Biochemist: Our target is the ferric uptake regulation protein from Clostridium: MDIQLYLKNNNIRSTKGRQSIIKILMDSVEPVGAEYIYNKCKKEGKKVDLSTVYRTLDMLEDKDILTKFPLEDGTYNYILKEKWHKHTIKCELCHKEVEIDCPMIQLKEIIKNKTGFTVIDEQVKFQCLCDECNKNNKIK

The starting design is a 66-residue minibinder: KERIIKILIRRIIRKERIIEELRKKIREAERTGASRSIIRWLKRQKRRTERIRDELYRLLFRVLRQ

Backbone model:
Amino acid sequence: MDIQLYLKNNNIRSTKGRQSIIKILMDSVEPVGAEYIYNKCKKEGKKVDLSTVYRTLDMLEDKDILTKFPLEDGTYNYILKEKWHKHTIKCELCHKEVEIDCPMIQLKEIIKNKTGFTVIDEQVKFQCLCDECNKNNKIK
Amino acid sequence: KERIIKILIRRIIRKERIIEELRKKIREAERTGASRSIIRWLKRQKRRTERIRDELYRLLFRVLRQ
């Protein structure tokens, strides 16, 4: 996902520190902590101190775009909500499964742009055929 | 020592709270069809926390026996 479009769509004022932190969250495949984010920024030559990491995580949590999880030591790890809500889709014929990013983020953006309404909750289920089954499934 | 018992009990209570929060998040993730990798990550964290809680119980019972 494009970082600049992400910032715009979530009404986040862009700073170099925020961009770096959000990019790390976007690239992460599992929940990560503030220390991990700080160390990753430092490795990439970014001037981001740990307090800026915490303040950015707090801001993102206040905007309801992060999910946080407690660890055994009482600290927290974080993930972007759209990565938390990845969906598994399954072919109805051969049962092949594929994981996709939640498409509702794009749909929420379309709804906001066209109507001004903010989507606050949704439930979606997909029925799918994989390409092989779809090609072989000549409906009678 | 009484202080050690109090410290262990407080740590156990904290671990139980973390375990319950993770259990709730696992149920939510399974209900809403969240990523399998995230569900596995959550279950791993819960098991880690349970293992630590169980060790704290063993230490507490050892202290209580003197």

How does it sit?

Structural biologist: The structures and outcomes here are all computed predictions, with no assay behind them. Two binder helices lie across the target strand bearing Phe69, Pro70 and Leu71, and reach target Trp84. Their connecting loop meets the backbone of target Lys86, while binder Arg36 and Arg44 form salt bridges with target Glu97 and Glu30, respectively.

Biochemist: Binder Thr49, in the second helix, rests against target Glu72. Briefly, what does Thr49 to Asp do to binding?

Structural biologist: It's predicted to impair it severely. No reliable bound arrangement emerges, perhaps because aspartate puts a negative charge beside the target's glutamate.

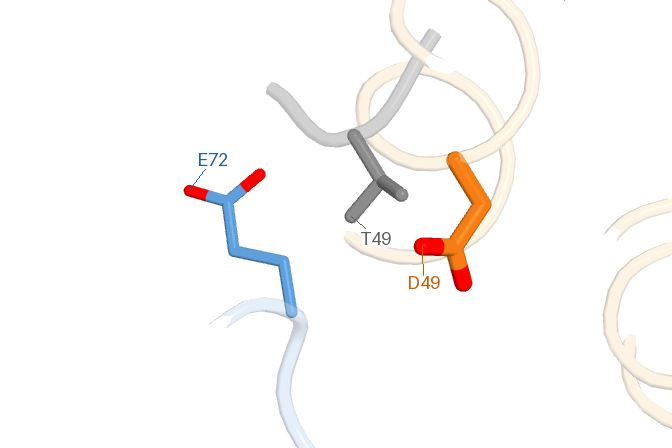
Thr49 to Asp near target Glu72, with the old side chain gray, the new one orange and target residues blue. In every panel, a dashed line is a polar contact in that particular model; the text goes by what most predictions agree on, which may be fewer bonds.

Biochemist: In that helix, Arg44 pairs with target Glu30 and Ile52 contacts target Glu72. If we swap both to Met, should we expect improvement?

Structural biologist: No, expect a decline. The binder's placement becomes uncertain. Losing the salt bridge is a plausible cause, but either swap could be responsible.

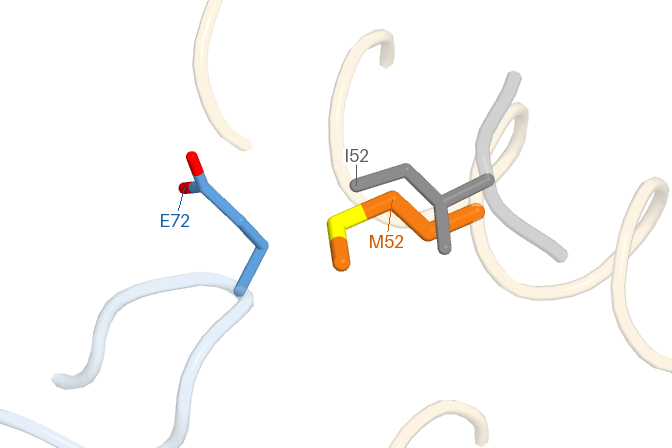
Ile52 to Met, with target Glu72.

Biochemist: How does binding shift, if at all, with Arg36 to His, at the second helix's salt bridge to target Glu97?

Structural biologist: It isn't predicted to shift, so the baseline stays. Histidine only grazes target Glu99, while binder Thr32 gains a hydrogen bond to target His85, which may offset the lost bridge.

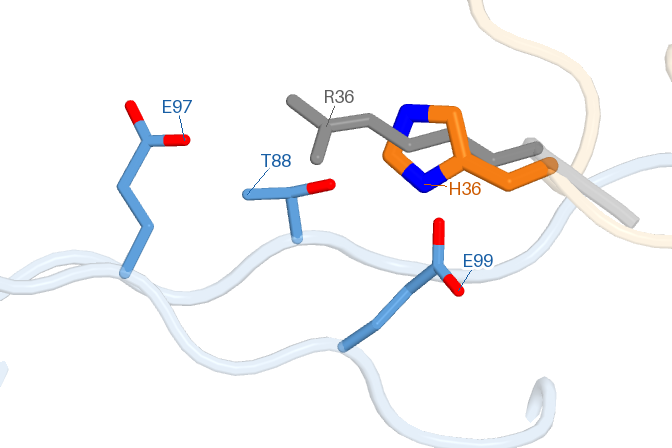
Arg36 to His, with target Thr88, Glu97 and Glu99.

Biochemist: Binder Thr32, ending the first helix, brushes target His85 and His87. Is Thr32 to His expected to enhance or reduce affinity?

Structural biologist: It's expected to enhance it, and this becomes the baseline. The histidine lies against target His87 and makes a backbone hydrogen bond to it. Binder Arg31 now meets target Gln123, and binder Gly33 bonds backbone to backbone with target Thr88, suggesting the whole turn seats better.

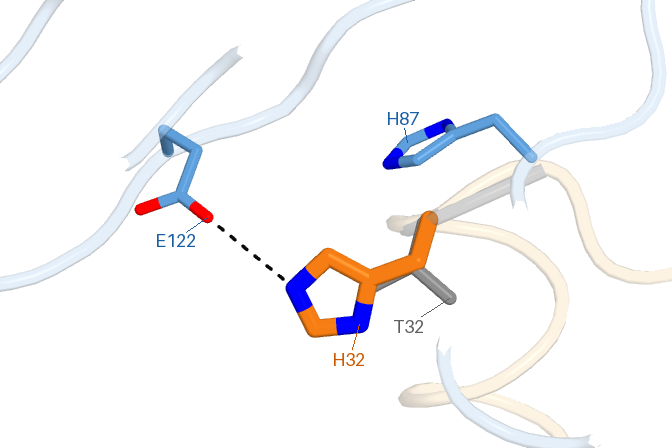
Thr32 to His, with target His87 and Glu122 and the old binder laid onto the new pose.

Biochemist: Glu21, in the first helix, leans on target Pro70. Would Glu21 to Asp hurt how the binder sticks?

Structural biologist: Yes, it's predicted to hurt. Aspartate keeps the charge but hardly reaches the proline, probably because it is one carbon shorter.

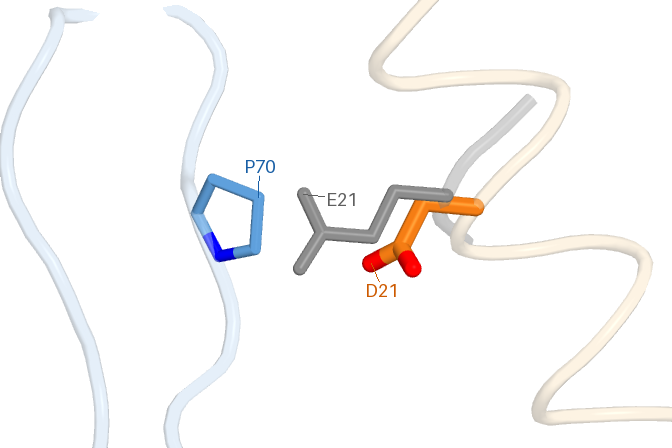
Glu21 to Asp, with target Pro70.

Biochemist: Gly33, in the binder's loop, has that backbone bond with target Thr88. Does the Gly33 to Glu variant retain less affinity than the baseline?

Structural biologist: Yes, less is predicted. Glutamate merely skims target Lys86. The bond to target Thr88 goes, as do binder His32's bond to target His87 and binder Arg31's contact with target Gln123. Glutamate seems to unsettle the turn.

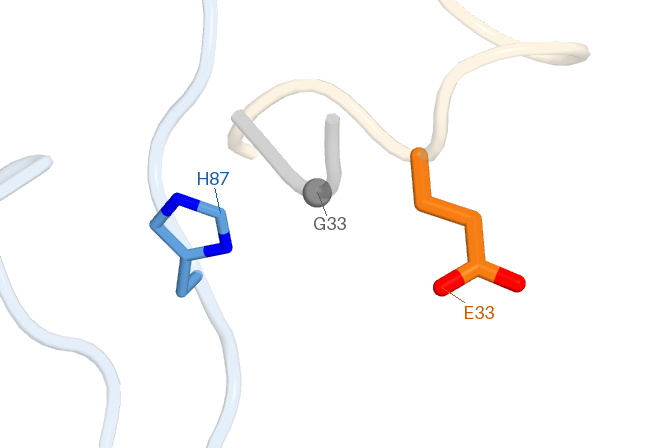
Gly33 to Glu, with target His87.

Biochemist: Leu42, in the second helix, nestles against target Phe69 and Trp84. In brief, Leu42 to Trp and binding?

Structural biologist: A large predicted loss. The binder finds no convincing placement, likely because tryptophan is too bulky for the space by those rings.

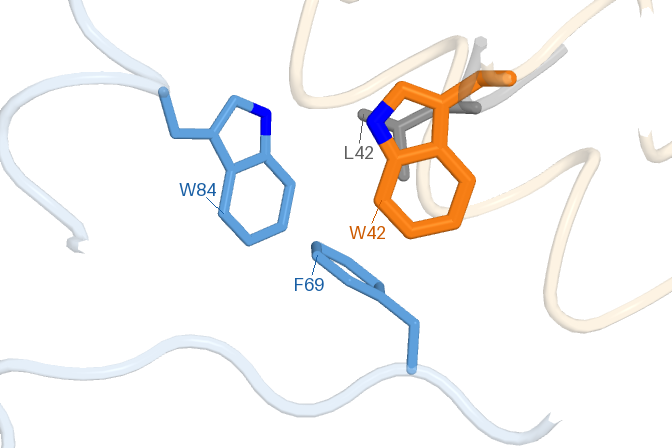
Leu42 to Trp, with target Phe69 and Trp84.

Biochemist: In the first helix, Lys25 contacts target Phe69 and Trp84, and Ala29 meets that same tryptophan. With Lys25 to Tyr and Ala29 to Gly, should we expect improvement?

Structural biologist: Yes, improvement is expected, and both join the baseline. Tyrosine covers target Thr67 and Phe69 and hydrogen-bonds to the backbone of target Lys68. Glycine scarcely meets target Trp84, which loses binder Glu28 but gains binder Ala34. Binder Leu22 and Ile38 pick up target Pro70 and Pro31, respectively. The ring may suit the strand while glycine makes room, but their contributions can't be separated.

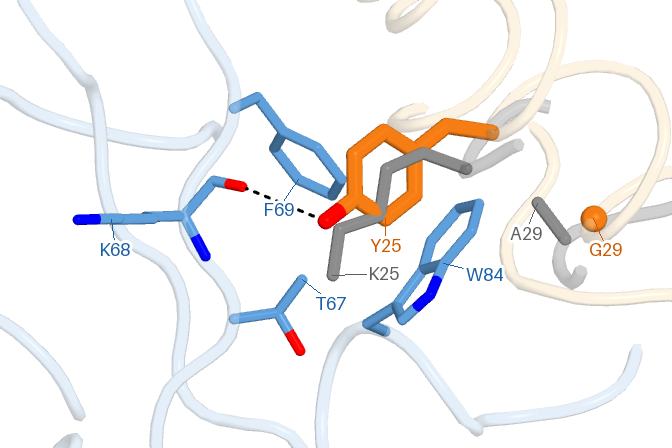
Lys25 to Tyr and Ala29 to Gly, with target Thr67, Lys68, Phe69 and Trp84.

Biochemist: Given that faint contact with target Trp84, how does binding shift, if at all, with Gly29 to Gln?

Structural biologist: The prediction shifts sharply downward, leaving no dependable docking. There is probably no room for a long side chain beside the tryptophan.

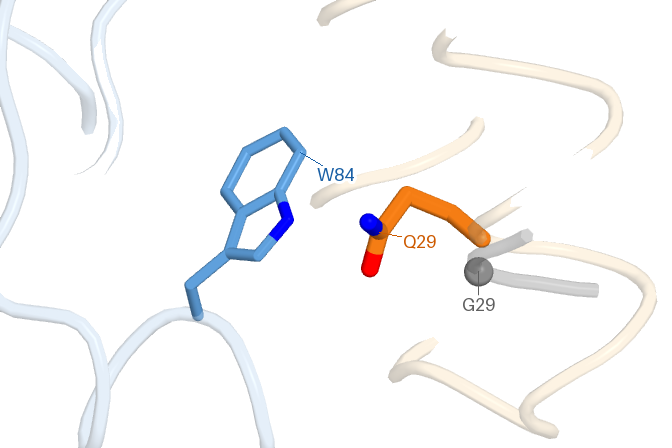
Gly29 to Gln, with target Trp84.

Biochemist: Binder Gly33 now makes a backbone hydrogen bond to target His87, and binder Ile52 contacts target Glu72. Should Gly33 to His with Ile52 to Arg enhance or reduce affinity?

Structural biologist: It's expected to do neither, so the baseline stands. Histidine lightly brushes target Lys86, His87 and Thr88, and arginine only grazes target Glu72. Glycine apparently isn't indispensable here, though the swaps could offset each other.

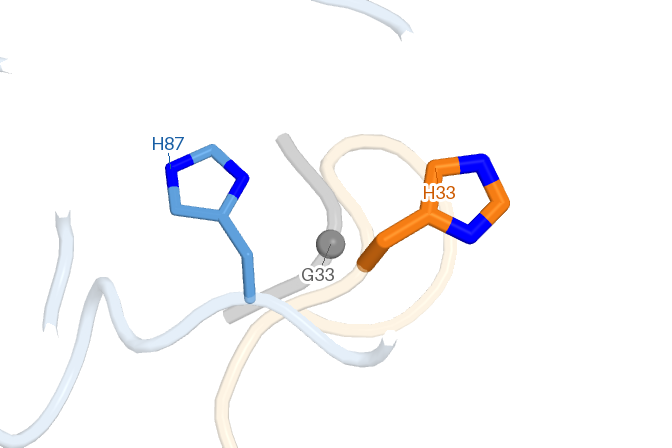
Gly33 to His, with target His87.

Biochemist: Ser37, early in the second helix, just reaches target Val29. Would Ser37 to Asn hurt?

Structural biologist: No, no real effect is predicted, and it isn't kept. Asparagine is equally peripheral, which may be why. Elsewhere, binder Arg48 gains a salt bridge with target Glu72, and binder Ile38 loses target Phe69.

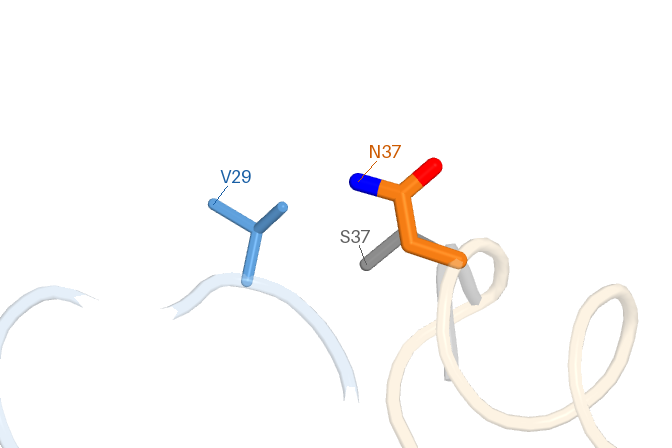
Ser37 to Asn, with target Val29.

Biochemist: Arg31, in the first helix, forms a salt bridge with target Asp121 and contacts target Gln123. Does the Arg31 to Ser variant retain less affinity?

Structural biologist: No, its predicted affinity is about the same, and arginine stays. Serine keeps only a glancing contact with target Gln123. Binder Arg48 again pairs with target Glu72, possibly compensating.

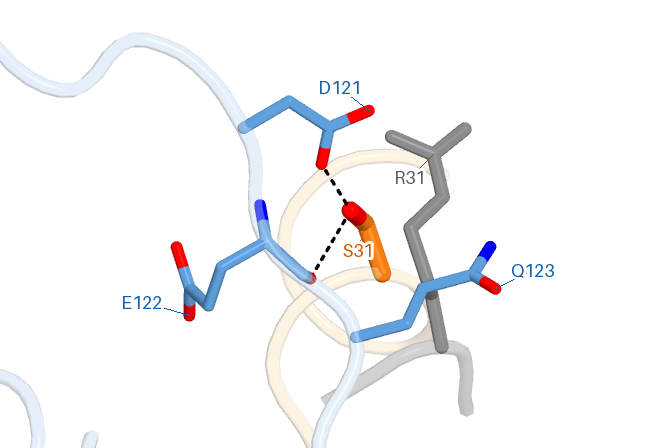
Arg31 to Ser, with target Asp121, Glu122 and Gln123.

Biochemist: Binder Glu21 rests on target Pro70, and Gln45, in the second helix, on target Leu71. Briefly, Glu21 to Leu plus Gln45 to Met?

Structural biologist: That impairs predicted binding. Both keep their partners, and binder Lys15, Arg36 and Arg48 gain contacts. But binder Leu22, Ile38 and Ile39 lose target Pro70, Phe69 and Trp84, respectively, so the greasier pair may disturb the fit nearby.

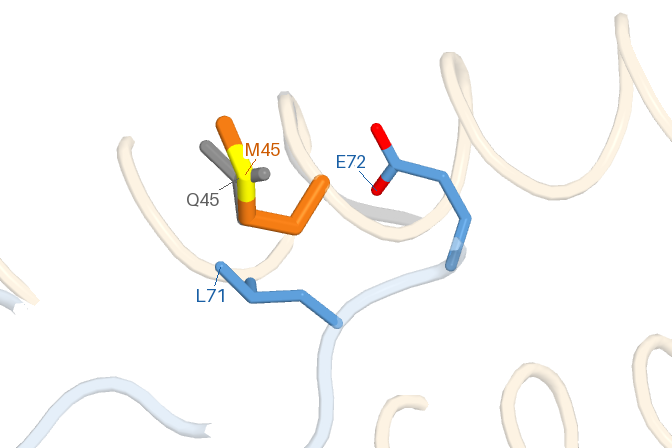
Gln45 to Met, with target Leu71 and Glu72.

Biochemist: Back at binder Leu42, against target Phe69 and Trp84, should we expect Leu42 to His to improve things?

Structural biologist: No, expect a steep decline. No trustworthy complex emerges. A polar ring is probably a poor substitute for leucine in this hydrophobic spot.

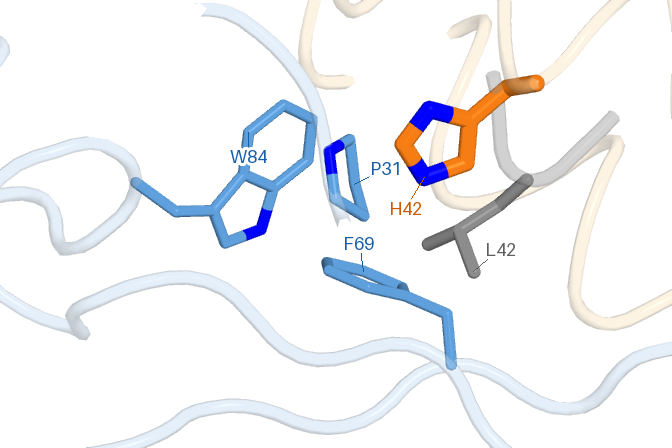
Leu42 to His, with target Pro31, Phe69 and Trp84.

Biochemist: Leu22, in the first helix, sits on target Pro70. Does binding shift with Leu22 to Phe?

Structural biologist: It's predicted to shift downward. The ring contacts target Phe69 instead, binder Ile18 and Glu21 lose target Pro70, and Ile18 also loses target Leu71. The extra bulk may lever the helix off the strand.

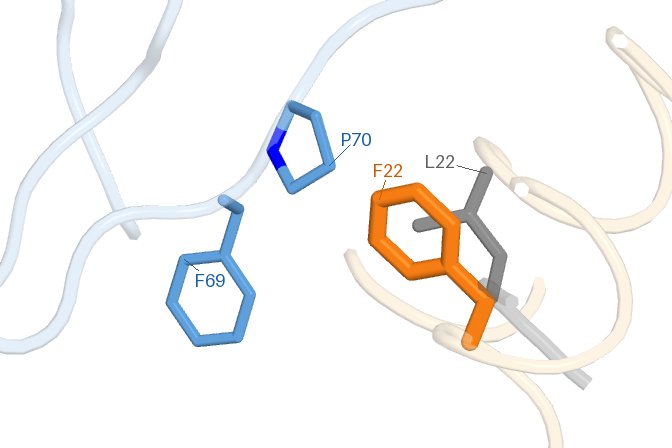
Leu22 to Phe, with target Phe69 and Pro70.

Biochemist: In the same helix, Ile18 spans target Pro70, Leu71 and Glu72, while His32 bonds to target His87 and touches target Glu122. Is Ile18 to Gln with His32 to Asn expected to enhance or reduce affinity?

Structural biologist: It's expected to reduce it greatly. Glutamine only skims target Leu71 and Glu72, and asparagine target Trp84, His85 and Lys86. Binder Glu28 regains target Trp84, but binder Leu22 and Ile38 lose contacts and Arg36 its salt bridge. Two separate anchors may be loosening together.

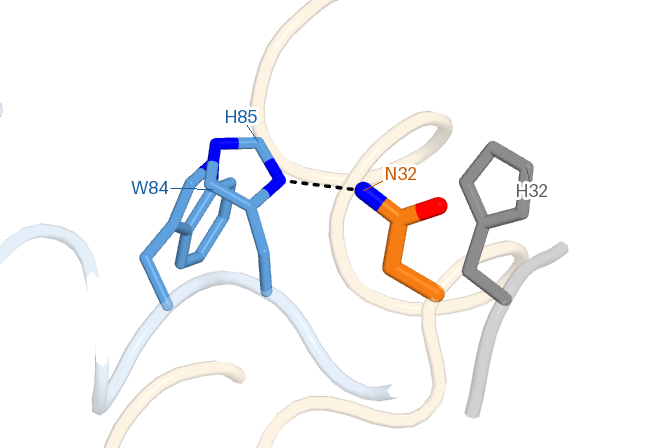
His32 to Asn, with target Trp84 and His85 and the old binder laid onto the new pose.

Biochemist: Ala34, in the binder's loop, touches target Trp84. Would Ala34 to Tyr hurt how it sticks?

Structural biologist: No, it's actually predicted to help, and this becomes the baseline. Tyrosine spreads across target Trp84, His85 and His87. Binder Ser35 gains a hydrogen bond to target Glu99, and binder Arg36 settles against target Thr88 with a backbone hydrogen bond. The ring likely fills unused space and steadies the loop.

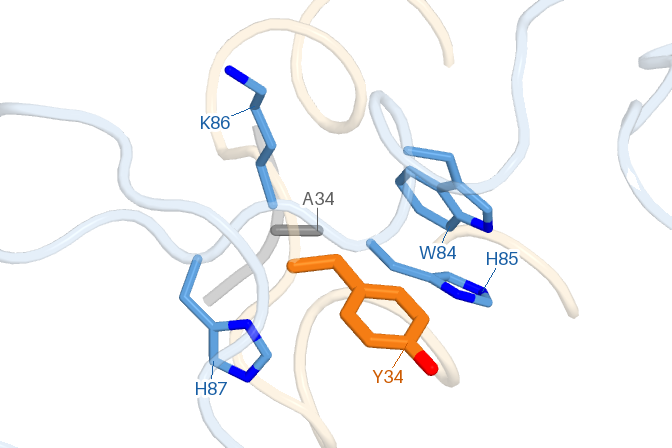
Ala34 to Tyr, with target Trp84, His85, Lys86 and His87.

Biochemist: Binder Tyr34 has those contacts, and binder Tyr25 covers target Thr67 and Phe69. Does Tyr25 to Gln with Tyr34 to Ala retain less affinity?

Structural biologist: Yes, it's predicted to retain less. Glutamine keeps only target Phe69, alanine only target Trp84, and binder Arg36 loses its bond to target Thr88. Undoing the favorable loop swap probably contributes, but glutamine's share is unclear.

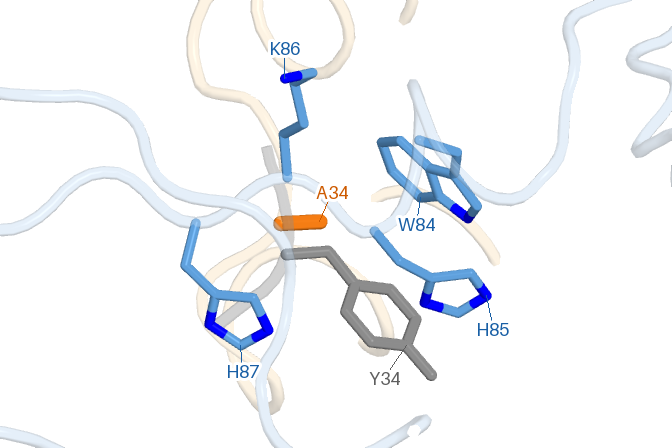
Tyr34 to Ala, with target Trp84, His85, Lys86 and His87.

Biochemist: Binder Leu42 still meets target Phe69 and Trp84. On this baseline, what does Leu42 to Trp do to binding?

Structural biologist: It's predicted to impair it badly. Tryptophan keeps both partners, and binder Gly33 gains a backbone bond to target His87. However, binder Ile18 and Leu22 lose target Pro70, and binder Tyr25 loses target Thr67. Accommodating the larger ring seems to displace the first helix.

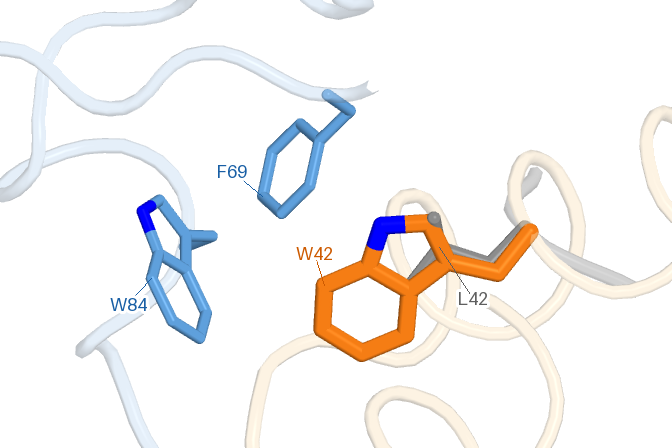
Leu42 to Trp, with target Phe69 and Trp84.

Biochemist: Which design comes out best overall?

Structural biologist: The one carrying Lys25 to Tyr, Ala29 to Gly, Thr32 to His and Ala34 to Tyr. It has a confidently modelled interface and is predicted to bind far better than the start: KERIIKILIRRIIRKERIIEELRKYIREGERHGYSRSIIRWLKRQKRRTERIRDELYRLLFRVLRQ

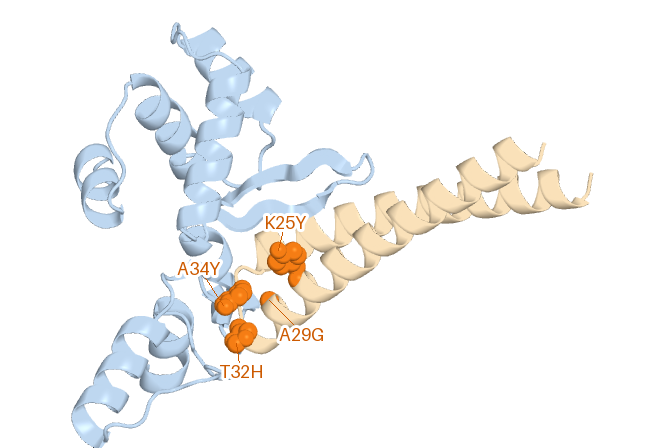
The final complex, with the target pale blue, the binder pale orange and side chains that differ from the start as orange spheres.

Biochemist: So what does this target want from a binder?

Structural biologist: The predictions favor a closely fitted hydrophobic center, with binder Leu42 against target Phe69 and Trp84, and aliphatic Ile18 and Leu22, plus the reach of Glu21, along target Pro70. Binder Ile38 and Trp41 also make broad contacts, though no variant tests them.

Around that center, they favor rings: binder His32 by target His87 and Glu122, and binder Tyr34 across target Trp84, His85 and His87, each helpful as a single swap. Binder Tyr25 over target Thr67 and Phe69 is favored together with a tiny residue at binder position 29. The salt bridges from binder Arg31 and Arg36 each appear dispensable, and binder position 37 tolerates asparagine.

They disfavor tryptophan or histidine at binder position 42, phenylalanine at 22, a long side chain at 29, glutamate at 33, and aspartate at 21 or at 49, beside target Glu72. Added bulk seems to pay where it reaches open target surface while leaving both helices seated.